# A nanobody against a Sphingomonas DNA repair methyltransferase

A tryptophan, set in a helix among arginines and a glutamate, was the most distinctive residue of this site. The target was methylated-DNA--protein-cysteine methyltransferase from an unclassified Sphingomonas, possibly just one domain of it, and the binder was a 112-residue nanobody. All structures and changes in binding came from computation, not experiment.

Target sequence: MQPLPLSEHRLSTPIGEVVLLTDATGTLRALDFADYDARMRRLLDRHYGVAGWSIAPAAATGAAVDAVTAYFAGDLTAIDSLPTVTGGTTFQRAVWAALRRVTAGDTVSYGDIAAMIDRPSAVRAVGMANGANPVAIVVPCHRIIGRSGALTGYAGGVERKRWLLAHERRDGLFGG

Starting nanobody, numbered sequentially rather than by an antibody scheme: EVQLVESGGGLVQAGGSLRLSCVASGIISISSLMAWYRQPPGNERDWVATIFRDGTYYADSVKGRFTVSRDNAKNTLYLQMNSLEPEDTATYYCWDAKREIWGQGTLVTVSS

The predicted pose of the binder on its target:
Amino acid sequence: MQPLPLSEHRLSTPIGEVVLLTDATGTLRALDFADYDARMRRLLDRHYGVAGWSIAPAAATGAAVDAVTAYFAGDLTAIDSLPTVTGGTTFQRAVWAALRRVTAGDTVSYGDIAAMIDRPSAVRAVGMANGANPVAIVVPCHRIIGRSGALTGYAGGVERKRWLLAHERRDGLFGG
Amino acid sequence: EVQLVESGGGLVQAGGSLRLSCVASGIISISSLMAWYRQPPGNERDWVATIFRDGTYYADSVKGRFTVSRDNAKNTLYLQMNSLEPEDTATYYCWDAKREIWGQGTLVTVSS
Repeated sequence: MQPLPLSEHRLSTPIGEVVLLTDATGTLRALDFADYDARMRRLLDRHYGVAGWSIAPAAATGAAVDAVTAYFAGDLTAIDSLPTVTGGTTFQRAVWAALRRVTAGDTVSYGDIAAMIDRPSAVRAVGMANGANPVAIVVPCHRIIGRSGALTGYAGGVERKRWLLAHERRDGLFGG
Repeated sequence: EVQLVESGGGLVQAGGSLRLSCVASGIISISSLMAWYRQPPGNERDWVATIFRDGTYYADSVKGRFTVSRDNAKNTLYLQMNSLEPEDTATYYCWDAKREIWGQGTLVTVSS
């Protein structure tokens, strides 16, 4: 069995460099910030096996790069239909699919996601699945906030979560 | 109450330099992620530069000409703008990620 060959695309964004991993068909398999490389590699090992994947550098081109570039440029819906393929359990994939139904500018609680997947008592497990998200931004785990409006943790850092939420509001007004 | 106050804008000839400052009032330290944006007349706001922890990041249009930096002792974010061009004319705003607030802006006009 040959390892899953992944092309590595690096994209400069207003909140740091992001790394996208695409497969041979150009489908997005992973996205994370470049300073979280260890986390990305652990998730690849978990989903595909320690010897089950390989990475080669590629030019920052293709549908996934274009969609993420457009998102950061203000086209907030550019990533909504972007195909992704992930590993993970059936439960994890259900959580990530539910997250993708949360529109830019909206937020939900972990309880809301649990209800959306017909597992209303599984709130803690939803939080764990949210933390295991292999495709940051495109699977919008940053759109989950606490019931009181409090920010919960984010793998890329709370500052990045705040930026993404502010970016998605797109009202043109300045806050105080 | 925490506010961000930009200063240092003005009229400058093409090829010139300006240094913008963004001071956070209220003694709270500035965020580990701070950014500069600009809004050209009649246009939408564009990202200019970000400082996050030890990294600095720049829009392609300003790379090599602008430098973002901070002085944590003074709760101040800076933008050094060199080799200014008329296309750099805009109101410049700073943004603090922790507080999710913008400053009021400082106008930079670059004449030919």

On the target, that tryptophan was Trp163, and its helical neighbors included Glu159, Arg160, Arg162 and Ala166. Arg169, Leu173 and Phe174 followed in a loop, while a separate stretch from Ser12 to Glu17 contributed a loop around Pro14. The starting nanobody met the Pro14 loop mainly with CDR2, the helix mainly with CDR1 and CDR3, and Phe174 with its framework. Each candidate added one mutation to the best design so far.

## CDR2 and the Pro14 loop

As for T50L, the binder was predicted to end up binding worse. Thr50 in CDR2 had packed on the target's Pro14 and hydrogen-bonded to its backbone. Leucine is larger and has no hydroxyl, and with it no reliable pose emerged, so both size and lost polarity were plausible causes.

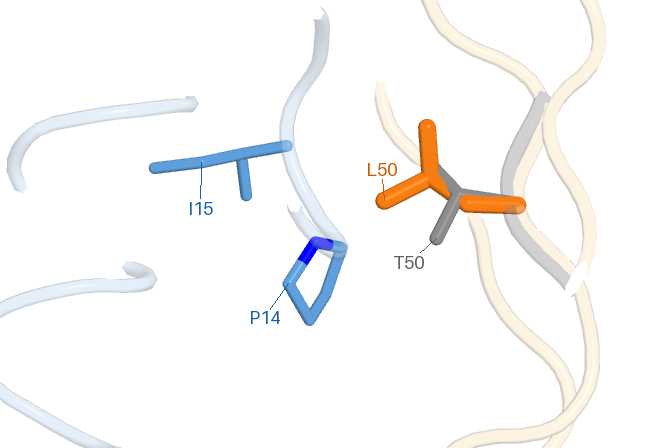
T50L laid onto the earlier pose beside Pro14 and Ile15, with the old side chain gray, the new one orange and target residues blue. Here and below, any dashes link polar atoms that lie close in one sampled model; the text counts only contacts that most of the models share.

For the Y57S variant, the modelled interface was weaker. Tyr57, also in CDR2, had rested on the target's Gly16, and the serine candidate had no dependable placement. Glycine leaves the backbone exposed for a flat ring to cover, and serine was probably too short to do so.

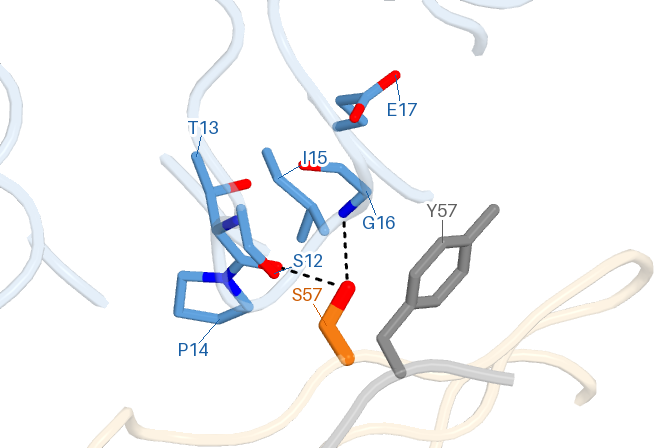
Y57S beside the target stretch from Ser12 to Glu17.

## The CDR loops around the site

As long as I101E was included, the binder was expected to outbind the best design so far. Neither isoleucine nor glutamate at this CDR3 position touched the target steadily. Elsewhere, the binder's Tyr37 gained packing on the target's Leu173, while its Glu100 lost a salt bridge to Arg162. These contacts did not clearly explain the gain. I101E was carried forward.

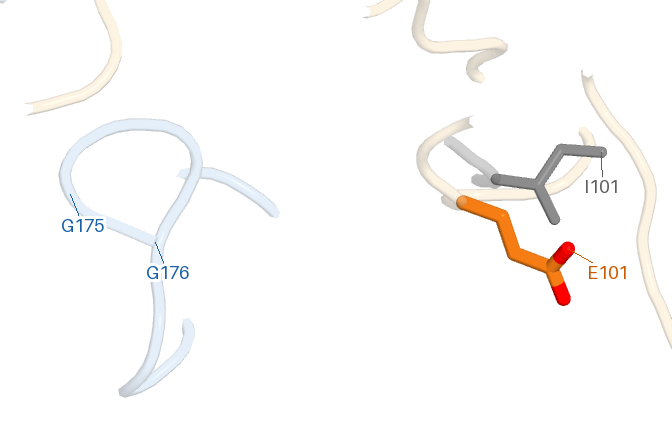
I101E with the target's Gly175 and Gly176.

Engineered into the best design so far, T50E greatly loosened predicted binding. Threonine's hydrogen bond to the Pro14 backbone gave way to a complex that could not be modelled with confidence. Glutamate was probably too long for the spot, and its charge would be costly to bury against an uncharged loop.

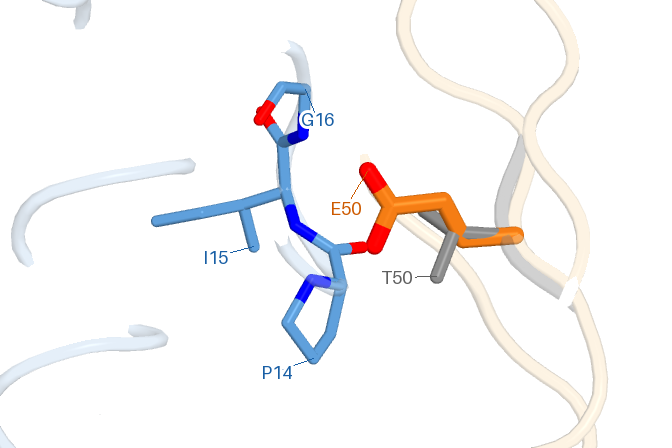
T50E laid onto the earlier pose near the target's Pro14, Ile15 and Gly16.

From what the model said, S32K likely enhanced binding. Ser32 in CDR1 had hydrogen-bonded to the target's Glu159, whereas lysine packed against it, and the binder's Trp47 gained contact with the target's Ser12. A positive charge near the glutamate may have helped, although no salt bridge appeared. S32K was kept alongside I101E.

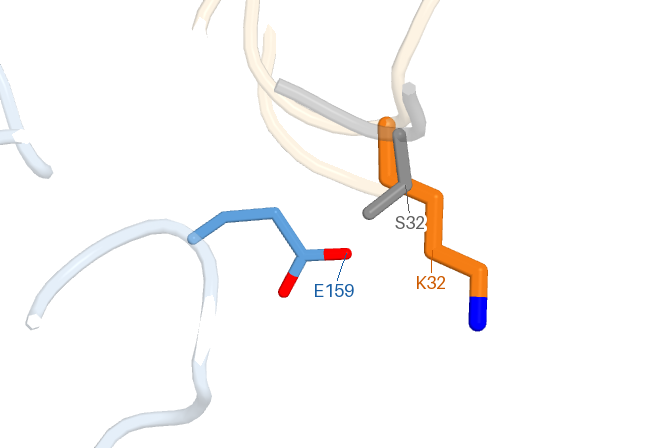
S32K next to the target's Glu159.

Versus the best design so far, the E100D variant was predicted to be a much weaker binder. Glu100 in CDR3 had formed a salt bridge with the target's Arg169, and the aspartate candidate yielded no trustworthy pose. Aspartate keeps the charge but is one methylene shorter, which suggested that reach mattered here.

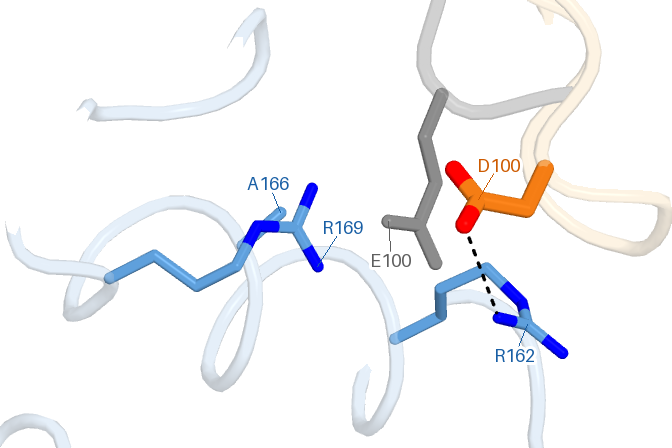
E100D with the target's Arg162, Ala166 and Arg169.

As for K32H, the binder came out worse in the prediction. Histidine packed on the target's Glu159 just as lysine had, so the contacts did not separate them. Lysine's flexibility and dependable positive charge may have suited that acidic neighbor better than a mostly neutral ring did. Lys32 stayed.

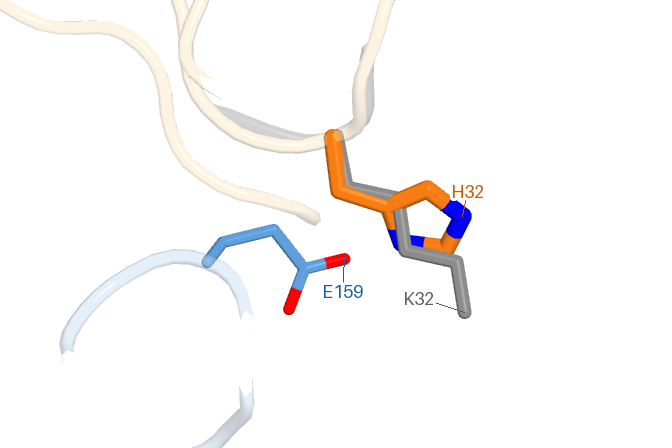
K32H next to the target's Glu159.

For the T50M variant, the computed interface was far weaker. Thr50 had both packed on Pro14 and bonded to its backbone, while methionine left the binder without a credible pose. Even a flexible side chain seemed unable to fit where the short threonine had sat.

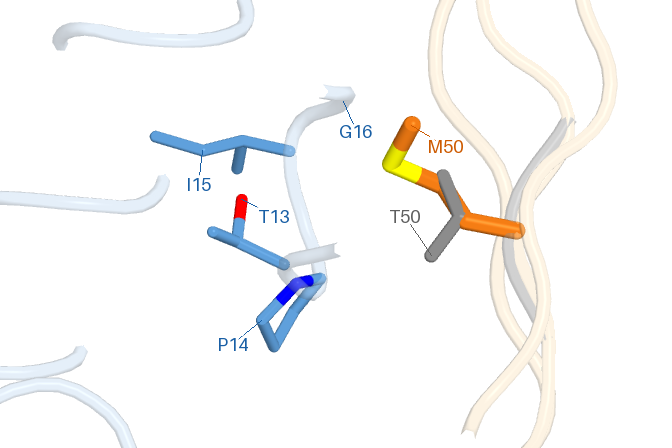
T50M laid onto the earlier pose along the target loop from Thr13 to Gly16.

## Facing the Trp163 helix

With A97N included, the binder was expected to outbind the best design so far by a wide margin. Ala97 in CDR3 had only grazed the target's Glu159 and Arg162. Asparagine hydrogen-bonded to the Glu159 backbone and packed on Trp163, apparently filling an underused spot with a neutral polar group. The binder's Trp47 also gained contact with Phe174, while its Leu33 lost packing on Glu159 and its Trp95 on Trp163. A97N joined I101E and S32K.

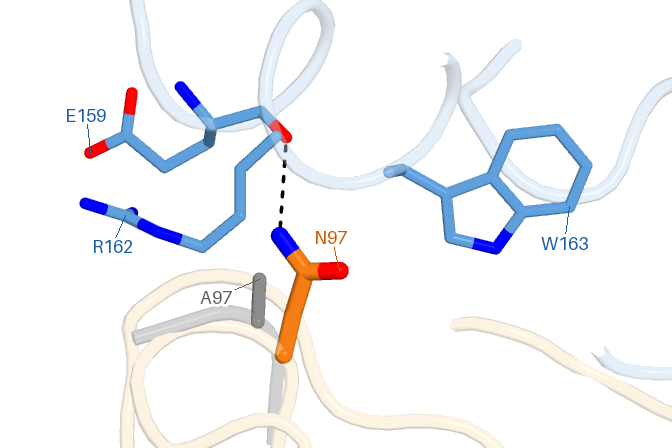
A97N among the target's Glu159, Arg162 and Trp163.

Introduced into the best design so far, K98S left predicted binding about the same. Lys98 in CDR3 had just brushed the target's Arg162, and serine made similarly faint contact with Arg162 and Glu159. The binder's Trp47 came off Phe174 at no evident cost. The lysine side chain seemed to contribute little, but the mutation offered no gain and was not kept.

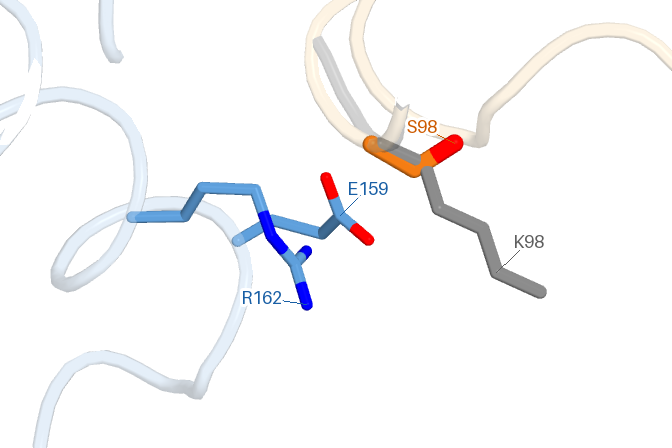
K98S near the target's Glu159 and Arg162.

According to the model, F52E likely diminished binding severely. Phe52 in CDR2 had packed on the target's Glu159 and Arg160, and with glutamate no convincing complex formed. A ring can lie across the aliphatic parts of such charged side chains. Glutamate removed that surface and may also have been repelled by Glu159.

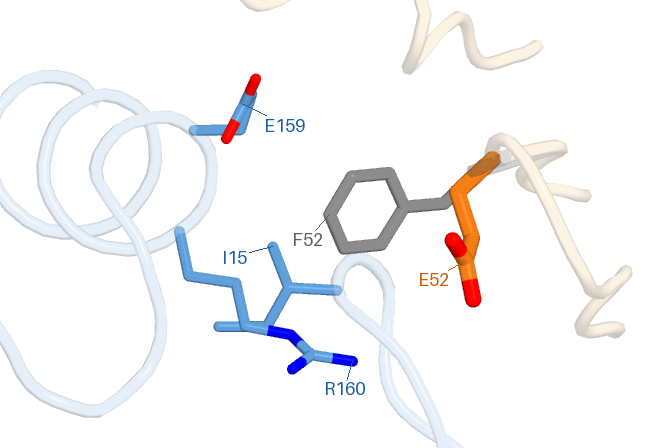
F52E laid onto the earlier pose near the target's Ile15, Glu159 and Arg160.

Versus the best design so far, the K98P variant was modelled as by far the weaker binder. Lysine's faint touch on Arg162 became an equally faint one between proline and Trp163, and the pose shifted. The binder's Trp95 regained Trp163, but Asn97 lost its bond to the Glu159 backbone, Glu100 its salt bridge to Arg169, and Arg45 its packing on Phe174. Since serine had been tolerated, proline's constraint on the CDR3 backbone was the likely cause.

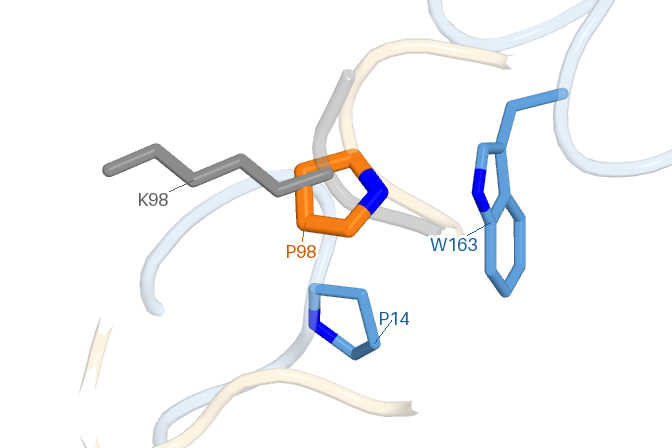
K98P with the target's Pro14 and Trp163, the old binder laid onto the new pose.

## Between the Pro14 loop and the helix

As for T50L, now tried with I101E, S32K and A97N present, the binder was predicted to end up binding far worse. Threonine's packing and backbone hydrogen bond at Pro14 were again replaced by an unreliable pose. The gains elsewhere evidently did not compensate for leucine here.

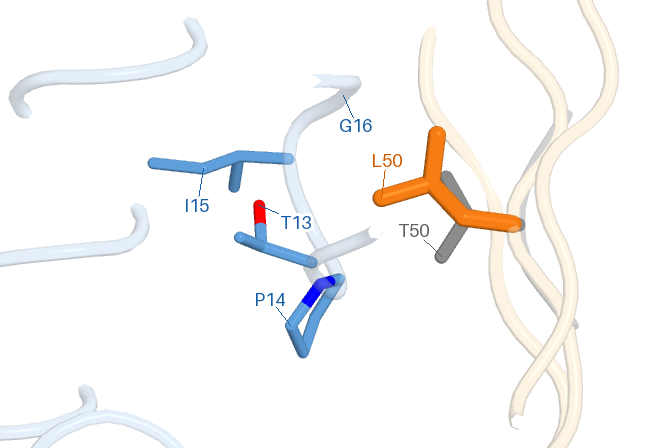
T50L laid onto the earlier pose beside the target's Thr13, Pro14, Ile15 and Gly16.

For the L33I variant, the predicted interface was much weaker. Leu33 in CDR1 had packed on the target's Ile15, whereas isoleucine lay against Glu159 and Arg160. The binder's Arg45 and Trp47 both left Phe174, and Tyr58 lost a backbone hydrogen bond to Ser12. Moving the branch closer to the backbone apparently spoiled a hydrophobic fit that helped seat the rest of the binder.

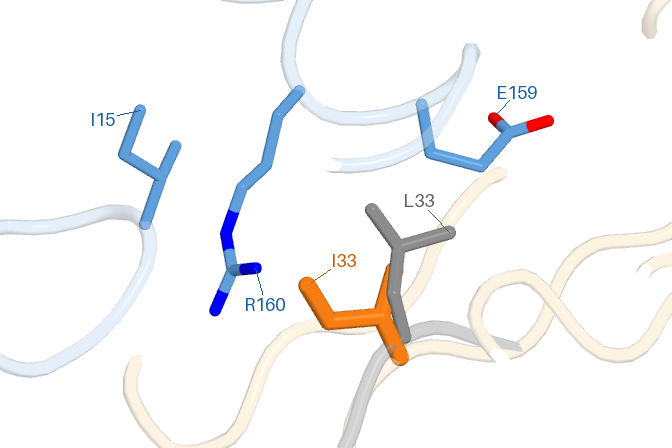
L33I with the target's Ile15, Glu159 and Arg160, the old binder laid onto the new pose.

As long as F52N was present, the binder was expected to fall far short of the best design so far. Phenylalanine's packing on Glu159 and Arg160 disappeared, and asparagine found no lasting partner. The pose moved, and the binder's Tyr58 lost its backbone bond to Ser12. Because a neutral replacement also fared badly, the missing ring explained both results at position 52 better than charge alone did.

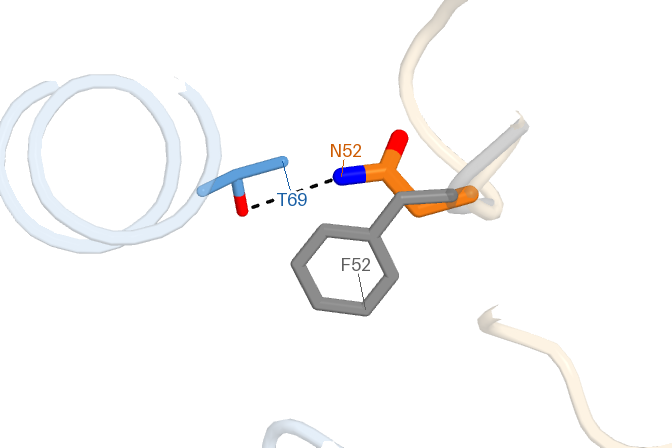
F52N with the target's Thr69, the old binder laid onto the new pose.

Built into the best design so far, T50N sharply loosened modelled binding. Asparagine nevertheless kept both the packing on Pro14 and the hydrogen bond to its backbone. The binder's Leu33 gained contact with Trp163 and its Tyr57 with Pro14, but Tyr37 lost its hydrogen bond to Trp163 and its packing on Phe174, and Trp47 left Ser12. The bond to Pro14 was therefore not enough. Every replacement tried was longer than threonine, suggesting that its compact shape let the neighbors sit properly.

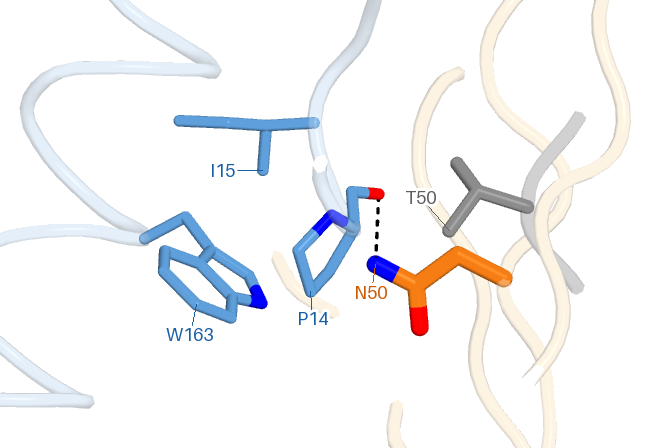
T50N with the target's Pro14, Ile15 and Trp163.

## Around Glu159

From what the model said, R53K likely had little effect on binding. Arg53 in CDR2 had formed a salt bridge with the target's Glu159, while lysine made no persistent contact. That bridge seemed dispensable, at least with a positive charge still present. Arg53 was retained.

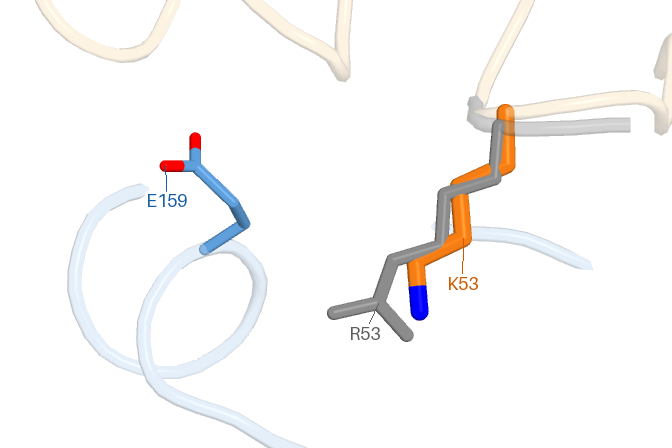
R53K near the target's Glu159.

Versus the best design so far, the N97D variant was predicted to be the weaker binder. Asparagine had bonded to the Glu159 backbone and packed on Trp163. Aspartate instead formed a salt bridge with Arg162 and pressed against Glu159, bringing like charges together. The binder's Trp95 regained Trp163, but Lys98 came close to the similarly charged Arg162, Glu100 lost its contacts with Arg162 and Arg169, and Arg45 left Phe174. The new salt bridge apparently could not offset the repulsion and lost contacts, and Asn97 stayed.

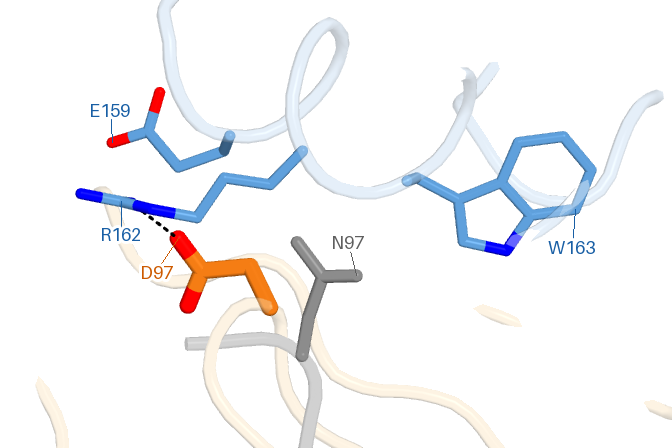
N97D among the target's Glu159, Arg162 and Trp163.

## The whole interface

The best design overall carried S32K, A97N and I101E. It was predicted to bind far better than the starting nanobody, with a confidently modelled interface, and A97N had given the largest step.

Final sequence: EVQLVESGGGLVQAGGSLRLSCVASGIISISKLMAWYRQPPGNERDWVATIFRDGTYYADSVKGRFTVSRDNAKNTLYLQMNSLEPEDTATYYCWDNKREEWGQGTLVTVSS

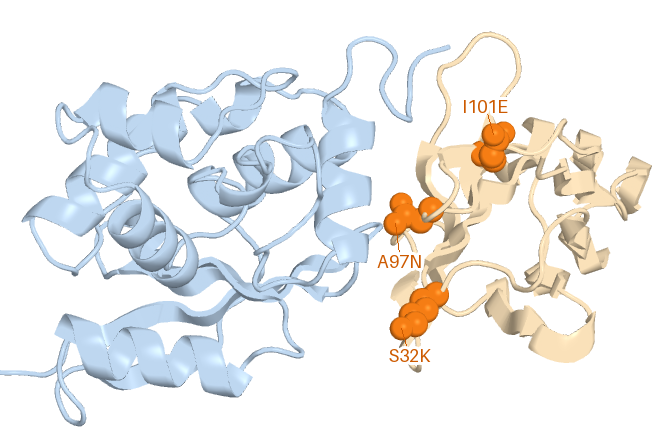
The final complex, with the target pale blue, the binder pale orange and the side chains that differ from the start as orange spheres.

At the target's Pro14 loop, the predictions favored a compact threonine at binder position 50, a tyrosine at 57 to cover Gly16, and a leucine at 33 to meet Ile15. Along the helix, they favored a phenylalanine at 52 across Glu159 and Arg160, a neutral asparagine at 97 for the Glu159 backbone and Trp163, and a glutamate at 100 long enough to reach Arg169.

Lysine at 32 and glutamate at 101 were also preferred, though neither held a steady contact in the final model. Position 53 accepted lysine and position 98 accepted serine. The binder's Tyr37, Arg45, Trp47, Trp95 and Trp102 together covered the target's Trp163, Leu173, Phe174 and part of the Pro14 loop, but they were never mutated, so their needs remained untested.

The predictions argued against longer side chains at 50, losing the rings at 52 or 57, isoleucine at 33, proline at 98, a shorter acid at 100, and negative charge beside the target's Glu159.